Q: The target is an AcrR family transcriptional regulator from Eubacteriales: MDKRKEANLRVKKNITEALFALMDKKDFSNITVTDIIEEAKVARASFYRNYESKEDILVTFVIEIFHDFNNEAAYDLTEYYSYRNVCHIFTYLKTYRKYILALCHVGLGASLLEALNRFVEENAGVMPCTSIQKYRLYIFSGALMNAGLIWLKNNCPESIEAISAEFCNCLGIPLVRTC

The starting minibinder is: MSAILKFFMALLLQFLSRIKDPKIKRKLIRKFIRELARANGTGGSPDTIREELERQARRNGDDDLAEIIEELR

Computed backbone of the complex, before any changes:
Amino acid sequence: MDKRKEANLRVKKNITEALFALMDKKDFSNITVTDIIEEAKVARASFYRNYESKEDILVTFVIEIFHDFNNEAAYDLTEYYSYRNVCHIFTYLKTYRKYILALCHVGLGASLLEALNRFVEENAGVMPCTSIQKYRLYIFSGALMNAGLIWLKNNCPESIEAISAEFCNCLGIPLVRTC
Amino acid sequence: MSAILKFFMALLLQFLSRIKDPKIKRKLIRKFIRELARANGTGGSPDTIREELERQARRNGDDDLAEIIEELR
């Protein structure tokens, strides 16, 4: 990353955090640019140098999450039904808790499930599938979304290891590689 | 095209469908296509990303959004 762009990234970070703090308090449709710049403690000119609208903040944020996720080492896609990968998933949920809850607040929860279904479908392409076995993919994504969101809403009271182990136990996923 | 890229496309399309101002919508779709095309290791060209976004928008039944995406070729 070009170091000369770091100061602008700090302003963008402040604006993004301000928007999500406001979204915890009221609907996105009711948030104004004035609300955002006051919460972020930035000048109006600094906002419009970086964004054309409040919607631009959310699109930019989703793109940045994609880049962060895409830049991480790839999960072991041949073992996505593994305790290790479930732990990685819950780690990701906790890391982005505030933002995941804010996205659900604006009504993107069903879209998260649909996107997760696409993710498990694309990563199951080498598994033998009968018609009945395909439902294991959607059972996994549905359970993850529902249990994950409840855990996040309660401020992650159980450890990643504990909720991942319970998740895996409920779905018949071994906690260690079995023989 | 990776399933992770399709996942973030699905998320962005749901948000884009909520935007009322068509001028803002068009600008954000262009930005989205440009930024996703620049991502390392995704294997997407701007045309490939646009075509997949259009396909997903039509699958969602958002024909107005799909037409906006188609016009941005």
């Amino acid at each position: 990353m070009d170091k000369r762009k770091e100061a602008n990234l700090r302003v963008k970070k402040n604006i993004t955090e301000a928007l999500f703090a406001l979204m915890d308090k009221k609907d996105f449709s009711n948030i104004t640019v004035t609300d955002i710049i006051e919460e972020a403690k930035v000048a109006r000119a600094s906002f419009y140098r970086n964004y054309e609208s409040k919607e631009d903040i959310l699109v930019t944020f989703v793109i940045e999450i994609f880049h962060d996720f895409n830049n991480e080492a790839a999960y072991d896609l041949t073992e996505y039904y593994s305790y290790r990968n479930v732990c990685h998933i819950f780690t990701y949920l906790k890391t982005y808790r505030k933002y995941i809850l804010a996205l659900c607040h604006v009504g993107l929860g069903a879209s998260l499930l649909e996107a997760l279904n696409r993710f498990v479908e694309e990563n199951a392409g080498v598994m033998p599938c009968t018609s009945i076995q395909k439902y294991r993919l959607y059972i996994f994504s549905g359970a993850l979304m529902n249990a994950g969101l409840i855990w996040l809403k309660n401020n992650c009271p159980e450890s990643i290891e504990a909720i991942s182990a319970e998740f895996c136990n409920c779905l018949g996923i071994p906690l260690v590689r079995t023989c | 095209m990776s399933a992770i890229l399709k996942f973030f496309m699905a998320l962005l399309l749901q948000f884009l469908s909520r935007i009322k101002d068509p001028k803002i919508k068009r600008k954000l779709i262009r930005k989205f296509i440009r930024e996703l095309a620049r991502a390392n290791g995704t294997g997407g060209s701007p045309d490939t990303i646009r075509e997949e976004l259009e396909r997903q928008a039509r699958r969602n039944g958002d024909d107005d959004l799909a037409e906006i995406i188609e016009e941005l070729r």

A: Every structure and every effect on binding here is a computational prediction, not a measurement.

Q: What do L12->K in the binder's first helix and K31->M in its second do?

A: Predicted affinity is far lower, and the binder cannot be placed reliably. L12 lay against target V59 and V62, while K31 formed a salt bridge with target D56 and a hydrogen bond with T60. Putting a charge beside valines, removing those polar bonds, or both could be responsible.

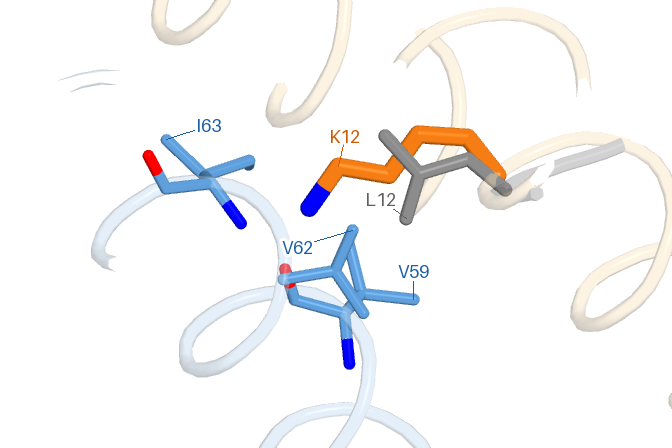
L12->K overlaid on the earlier pose near target V59, V62 and I63, with the old side chain gray, the new orange and target residues blue. Throughout, dashed lines are the polar contacts of just the one model drawn; the description keeps to bonds found in a majority of the models.

Q: What about F15->L in helix 1 with I24->L in helix 2?

A: The pair ranks higher and becomes the baseline. Position 15 keeps target L58 and V59 and trades F28 and E55 for L108, while L24 settles against target S53, which isoleucine only grazed. One or both leucines may fit better, although binder N40 loses a backbone hydrogen bond to target N70.

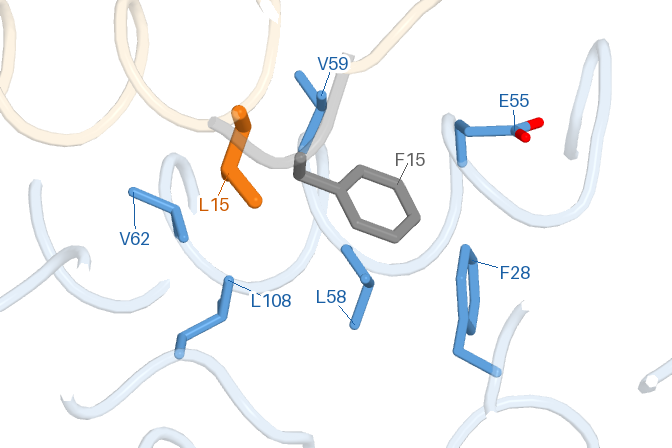
F15->L among target F28, E55, L58, V59 and L108.

Q: And L12->S alone?

A: Predicted affinity is about the same, so leucine stays. Serine leaves target V59 and only brushes V62, suggesting that this leucine's packing contributes little.

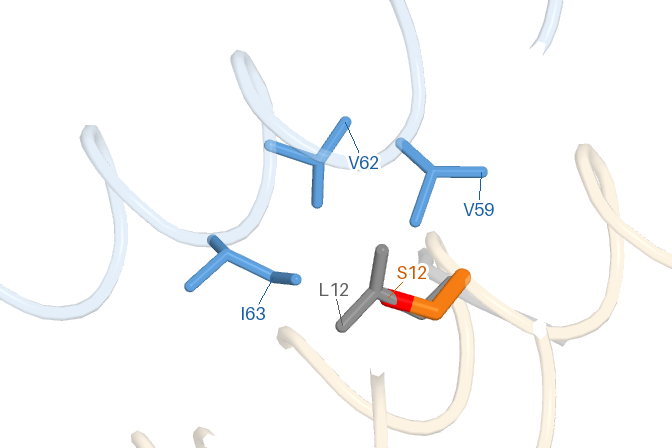
L12->S beside target V59, V62 and I63.

Q: How about A10->S in helix 1 and E51->R in helix 3?

A: They rank about level with the baseline and are not kept. Serine rests on target A115 as alanine did. Neither residue at 51 contacts the target consistently, which may be why reversing its charge is tolerated.

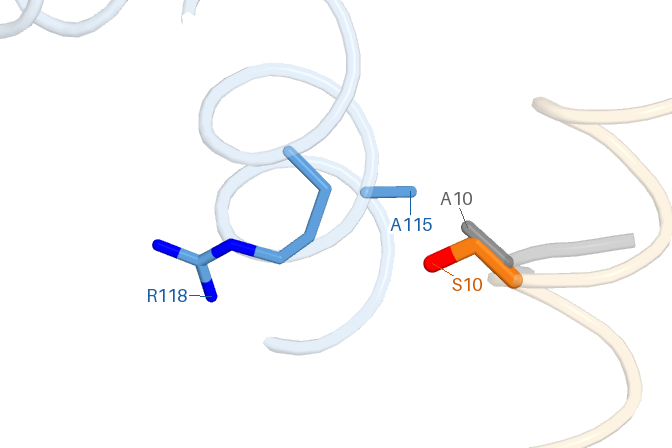
A10->S near target A115 and R118.

Q: What does L36->M in helix 2 do?

A: It is predicted to improve binding and carries forward. Methionine keeps the contact with target F66 and adds I63. Its longer, flexible side chain probably spans this hydrophobic patch better.

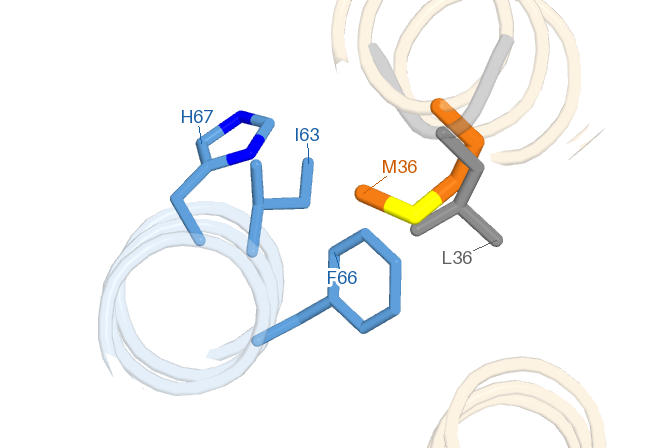
L36->M beside target I63, F66 and H67.

Q: What follows from F8->S and A10->G in helix 1?

A: The design ranks far lower. F8 covered target V62, I65 and F66, but serine reaches only F66. Glycine lets go of target A115, and binder L28 loses target D56. Lost hydrophobic burial is a likely cause, though glycine may also loosen the helix.

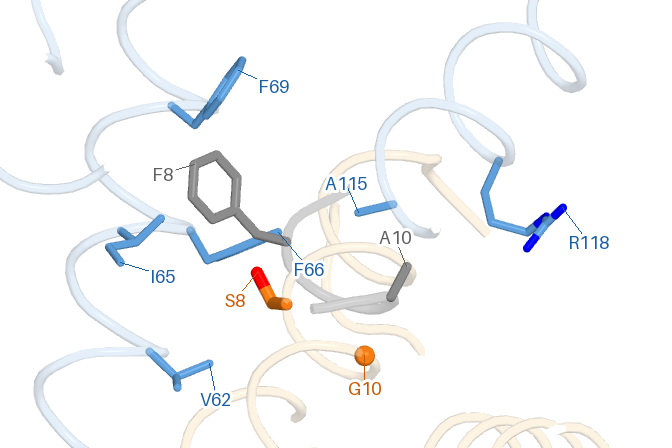
F8->S and A10->G with target V62, I65, F66 and A115.

Q: And K31->S by itself?

A: This is predicted to impair binding severely. Serine loses the salt bridge to target D56 and the hydrogen bond to T60, and scarcely reaches I63. Lysine's length and charge both seem useful, so its removal could also help explain the first round.

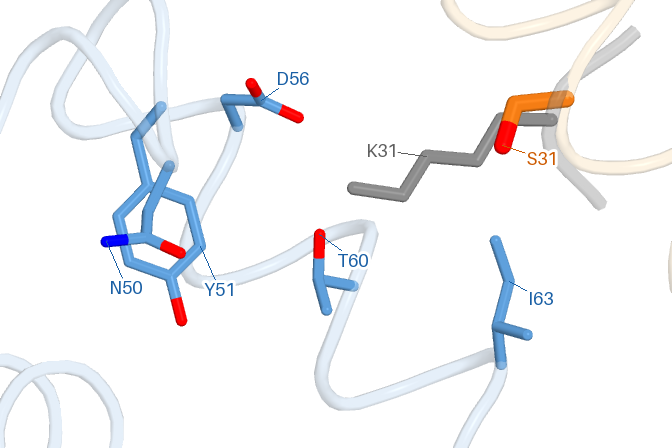
K31->S near target D56, T60 and I63.

Q: What about F8->Y, L12->F and K31->E together?

A: Predicted affinity is far lower, with no dependable bound arrangement. Glutamate would put a negative charge near target D56, while the other changes add a hydroxyl and bulk by the hydrophobic surface around target V59, V62 and F66. Losing K31 might suffice, but this round cannot separate the effects.

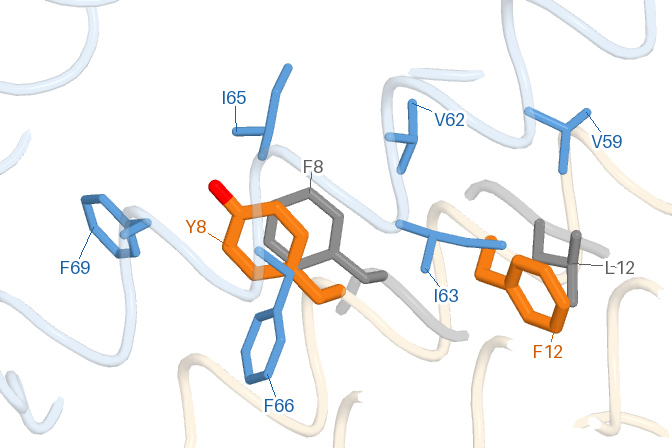
F8->Y and L12->F with target V59, V62, I65 and F66.

Q: How do E35->L in helix 2 and R59->S in helix 3 fare?

A: They rank lower. Leucine lies against target I63 as glutamate did, and serine removes a positive charge near target R118. These contacts do not explain the decline.

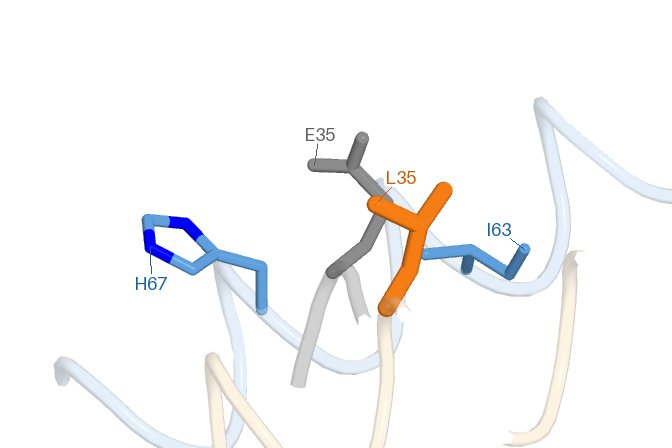
E35->L beside target I63 and H67.

Q: And A3->Q, L28->M and R59->K, one in each helix?

A: The combination is predicted to impair binding. Glutamine gives up alanine's contact with target F119 and only skims E122. M28 retains target D56 and V59, and K59 has no lasting partner. The loss at F119 is a plausible cause, though it is not isolated.

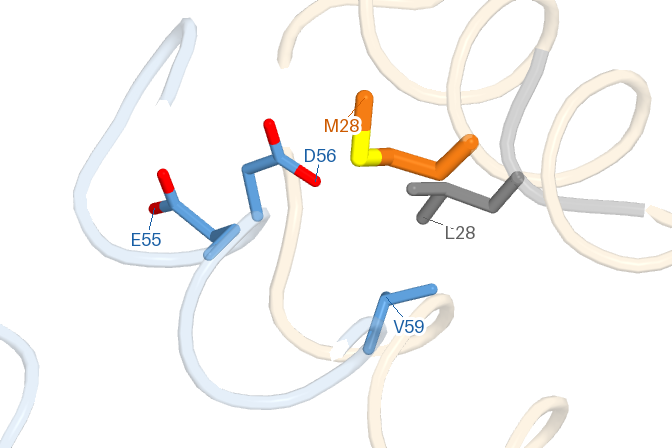
L28->M near target E55, D56 and V59.

Q: What happens with L28->R and F32->W in helix 2?

A: The variant ranks far lower, despite several new contacts. R28 leaves target V59, meets E52 and forms a salt bridge with D56, while W32 adds target V59 to I63. However, binder K31 loses its bonds to target D56 and T60, and binder I19 loses target E55. The larger side chains may displace a more valuable arrangement.

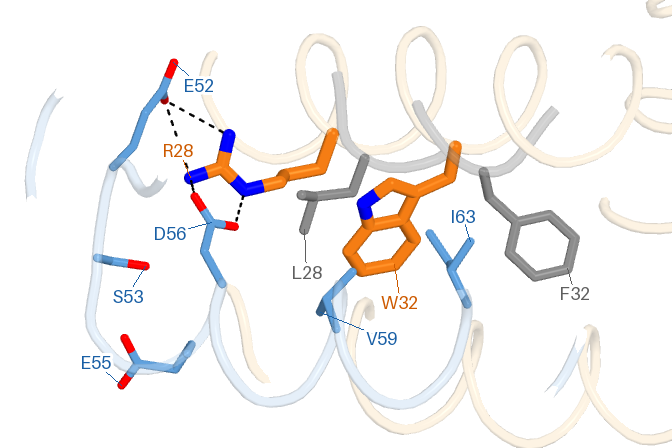
L28->R and F32->W with target E52, D56, V59 and I63.

Q: What about L11->I in helix 1, A39->I in helix 2 and R59->L?

A: Predicted affinity is higher, and all three join the baseline. I11 keeps target L112, while I39 extends from target F66 to H67 and N70. L59 removes the like charge beside target R118, and binder L15 gains target L103. Broader packing may matter more than charge relief, since the earlier variants with a changed R59 rank lower, but no change is tested alone.

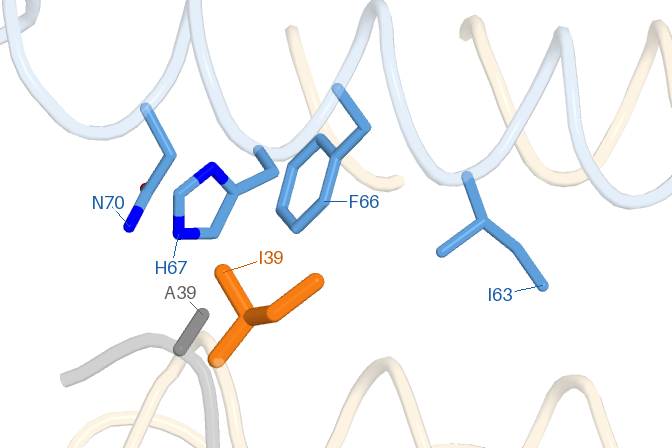
A39->I beside target F66, H67 and N70.

Q: And L5->M, F7->M and R18->V, all in helix 1?

A: Together they are predicted to impair binding. M5 still meets target F66, but M7 keeps only A115, losing L116 and F119. V18 gives up target L108 and a hydrogen bond to the G107 backbone. Contacts shift elsewhere too, and a new salt bridge from binder R55 to target E122 apparently fails to compensate.

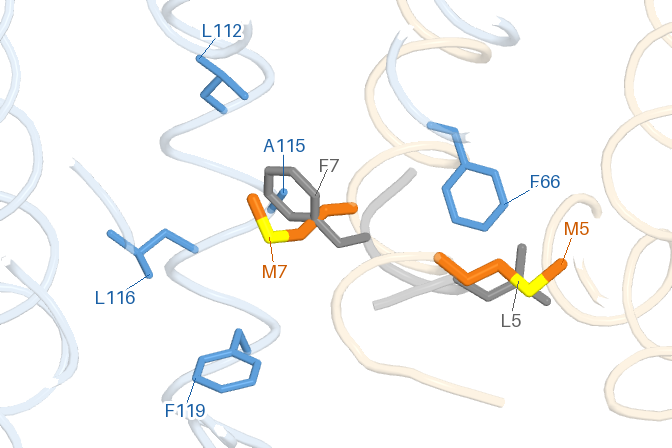
F7->M and L5->M with target F66, A115, L116 and F119.

Q: What comes of L12->A, L15->E and E35->F?

A: Predicted affinity falls sharply, and the binder's placement becomes uncertain. L15 sat among target L58, V59, L103 and L108, where burying a carboxylate is probably costly. The changes at 12 and 35, previously against target V59 and I63 respectively, may contribute.

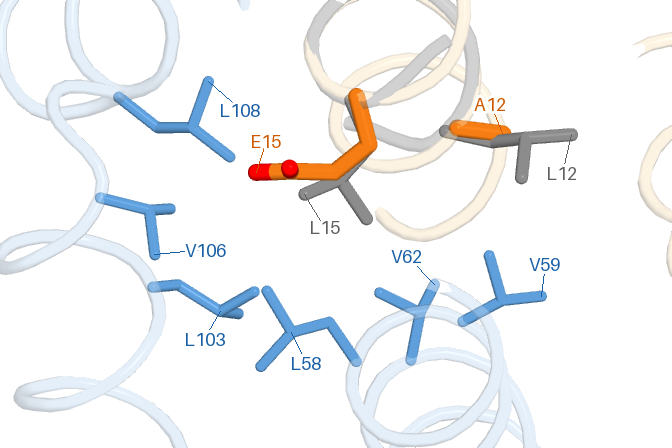
L15->E and L12->A overlaid on the earlier pose near target L58, V59, L103 and L108.

Q: How about A3->P, A10->S and Q14->A in helix 1?

A: This set ranks higher and is kept. Proline, often tolerated at the start of a helix, holds target F119 and adds N123. S10 stays on target A115, A14 gives up a hydrogen bond to target S111, and binder R18 switches its hydrogen bond from the backbone of target G107 to that of V106. Since A10->S appeared in a neutral round, the gain may come from position 3 or 14.

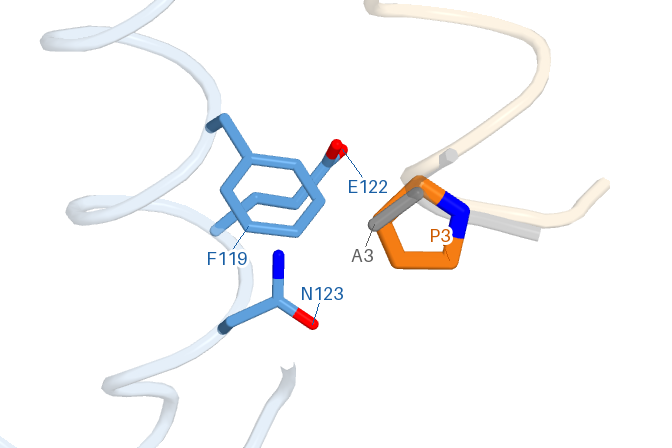
A3->P near target F119, E122 and N123.

Q: Which design is best overall?

A: The one carrying A3->P, A10->S, L11->I, Q14->A, F15->L, I24->L, L36->M, A39->I and R59->L. It ranks far higher than the start and has a confidently predicted interface: MSPILKFFMSILLALLSRIKDPKLKRKLIRKFIREMARINGTGGSPDTIREELERQARLNGDDDLAEIIEELR

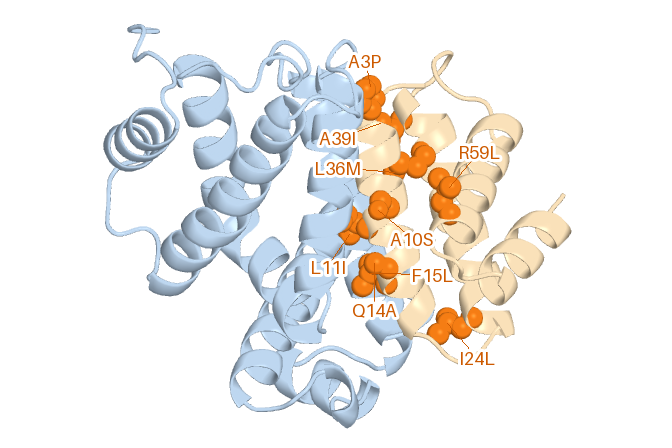
The final complex, with the target pale blue, the binder pale orange and side chains that differ from the start as orange spheres.

Q: What does this target want from a binder?

A: The predictions favor two helices covering a broad hydrophobic surface. In helix 1, that means phenylalanine at 7 against target A115, L116 and F119, phenylalanine at 8 against V62, I65 and F66, and leucine at 15 in the cluster around L58 and L108. Proline suits position 3, while position 12 tolerates serine. In helix 2, methionine at 36 and isoleucine at 39 extend the coverage around target F66.

Among polar contacts, the clearest preference is lysine at 31, bonded to target D56 and T60. Binder K6 and K27 also pair with target E122 and E52, though neither is varied, and binder R18 reaches the target's backbone.

The predictions disfavor replacing K31, crowding it from 28 and 32, shrinking the aromatics at 7 and 8, and placing charges at 12 or 15. Apart from K31, M36 and serine at 12, these preferences are inferred from changes made in groups.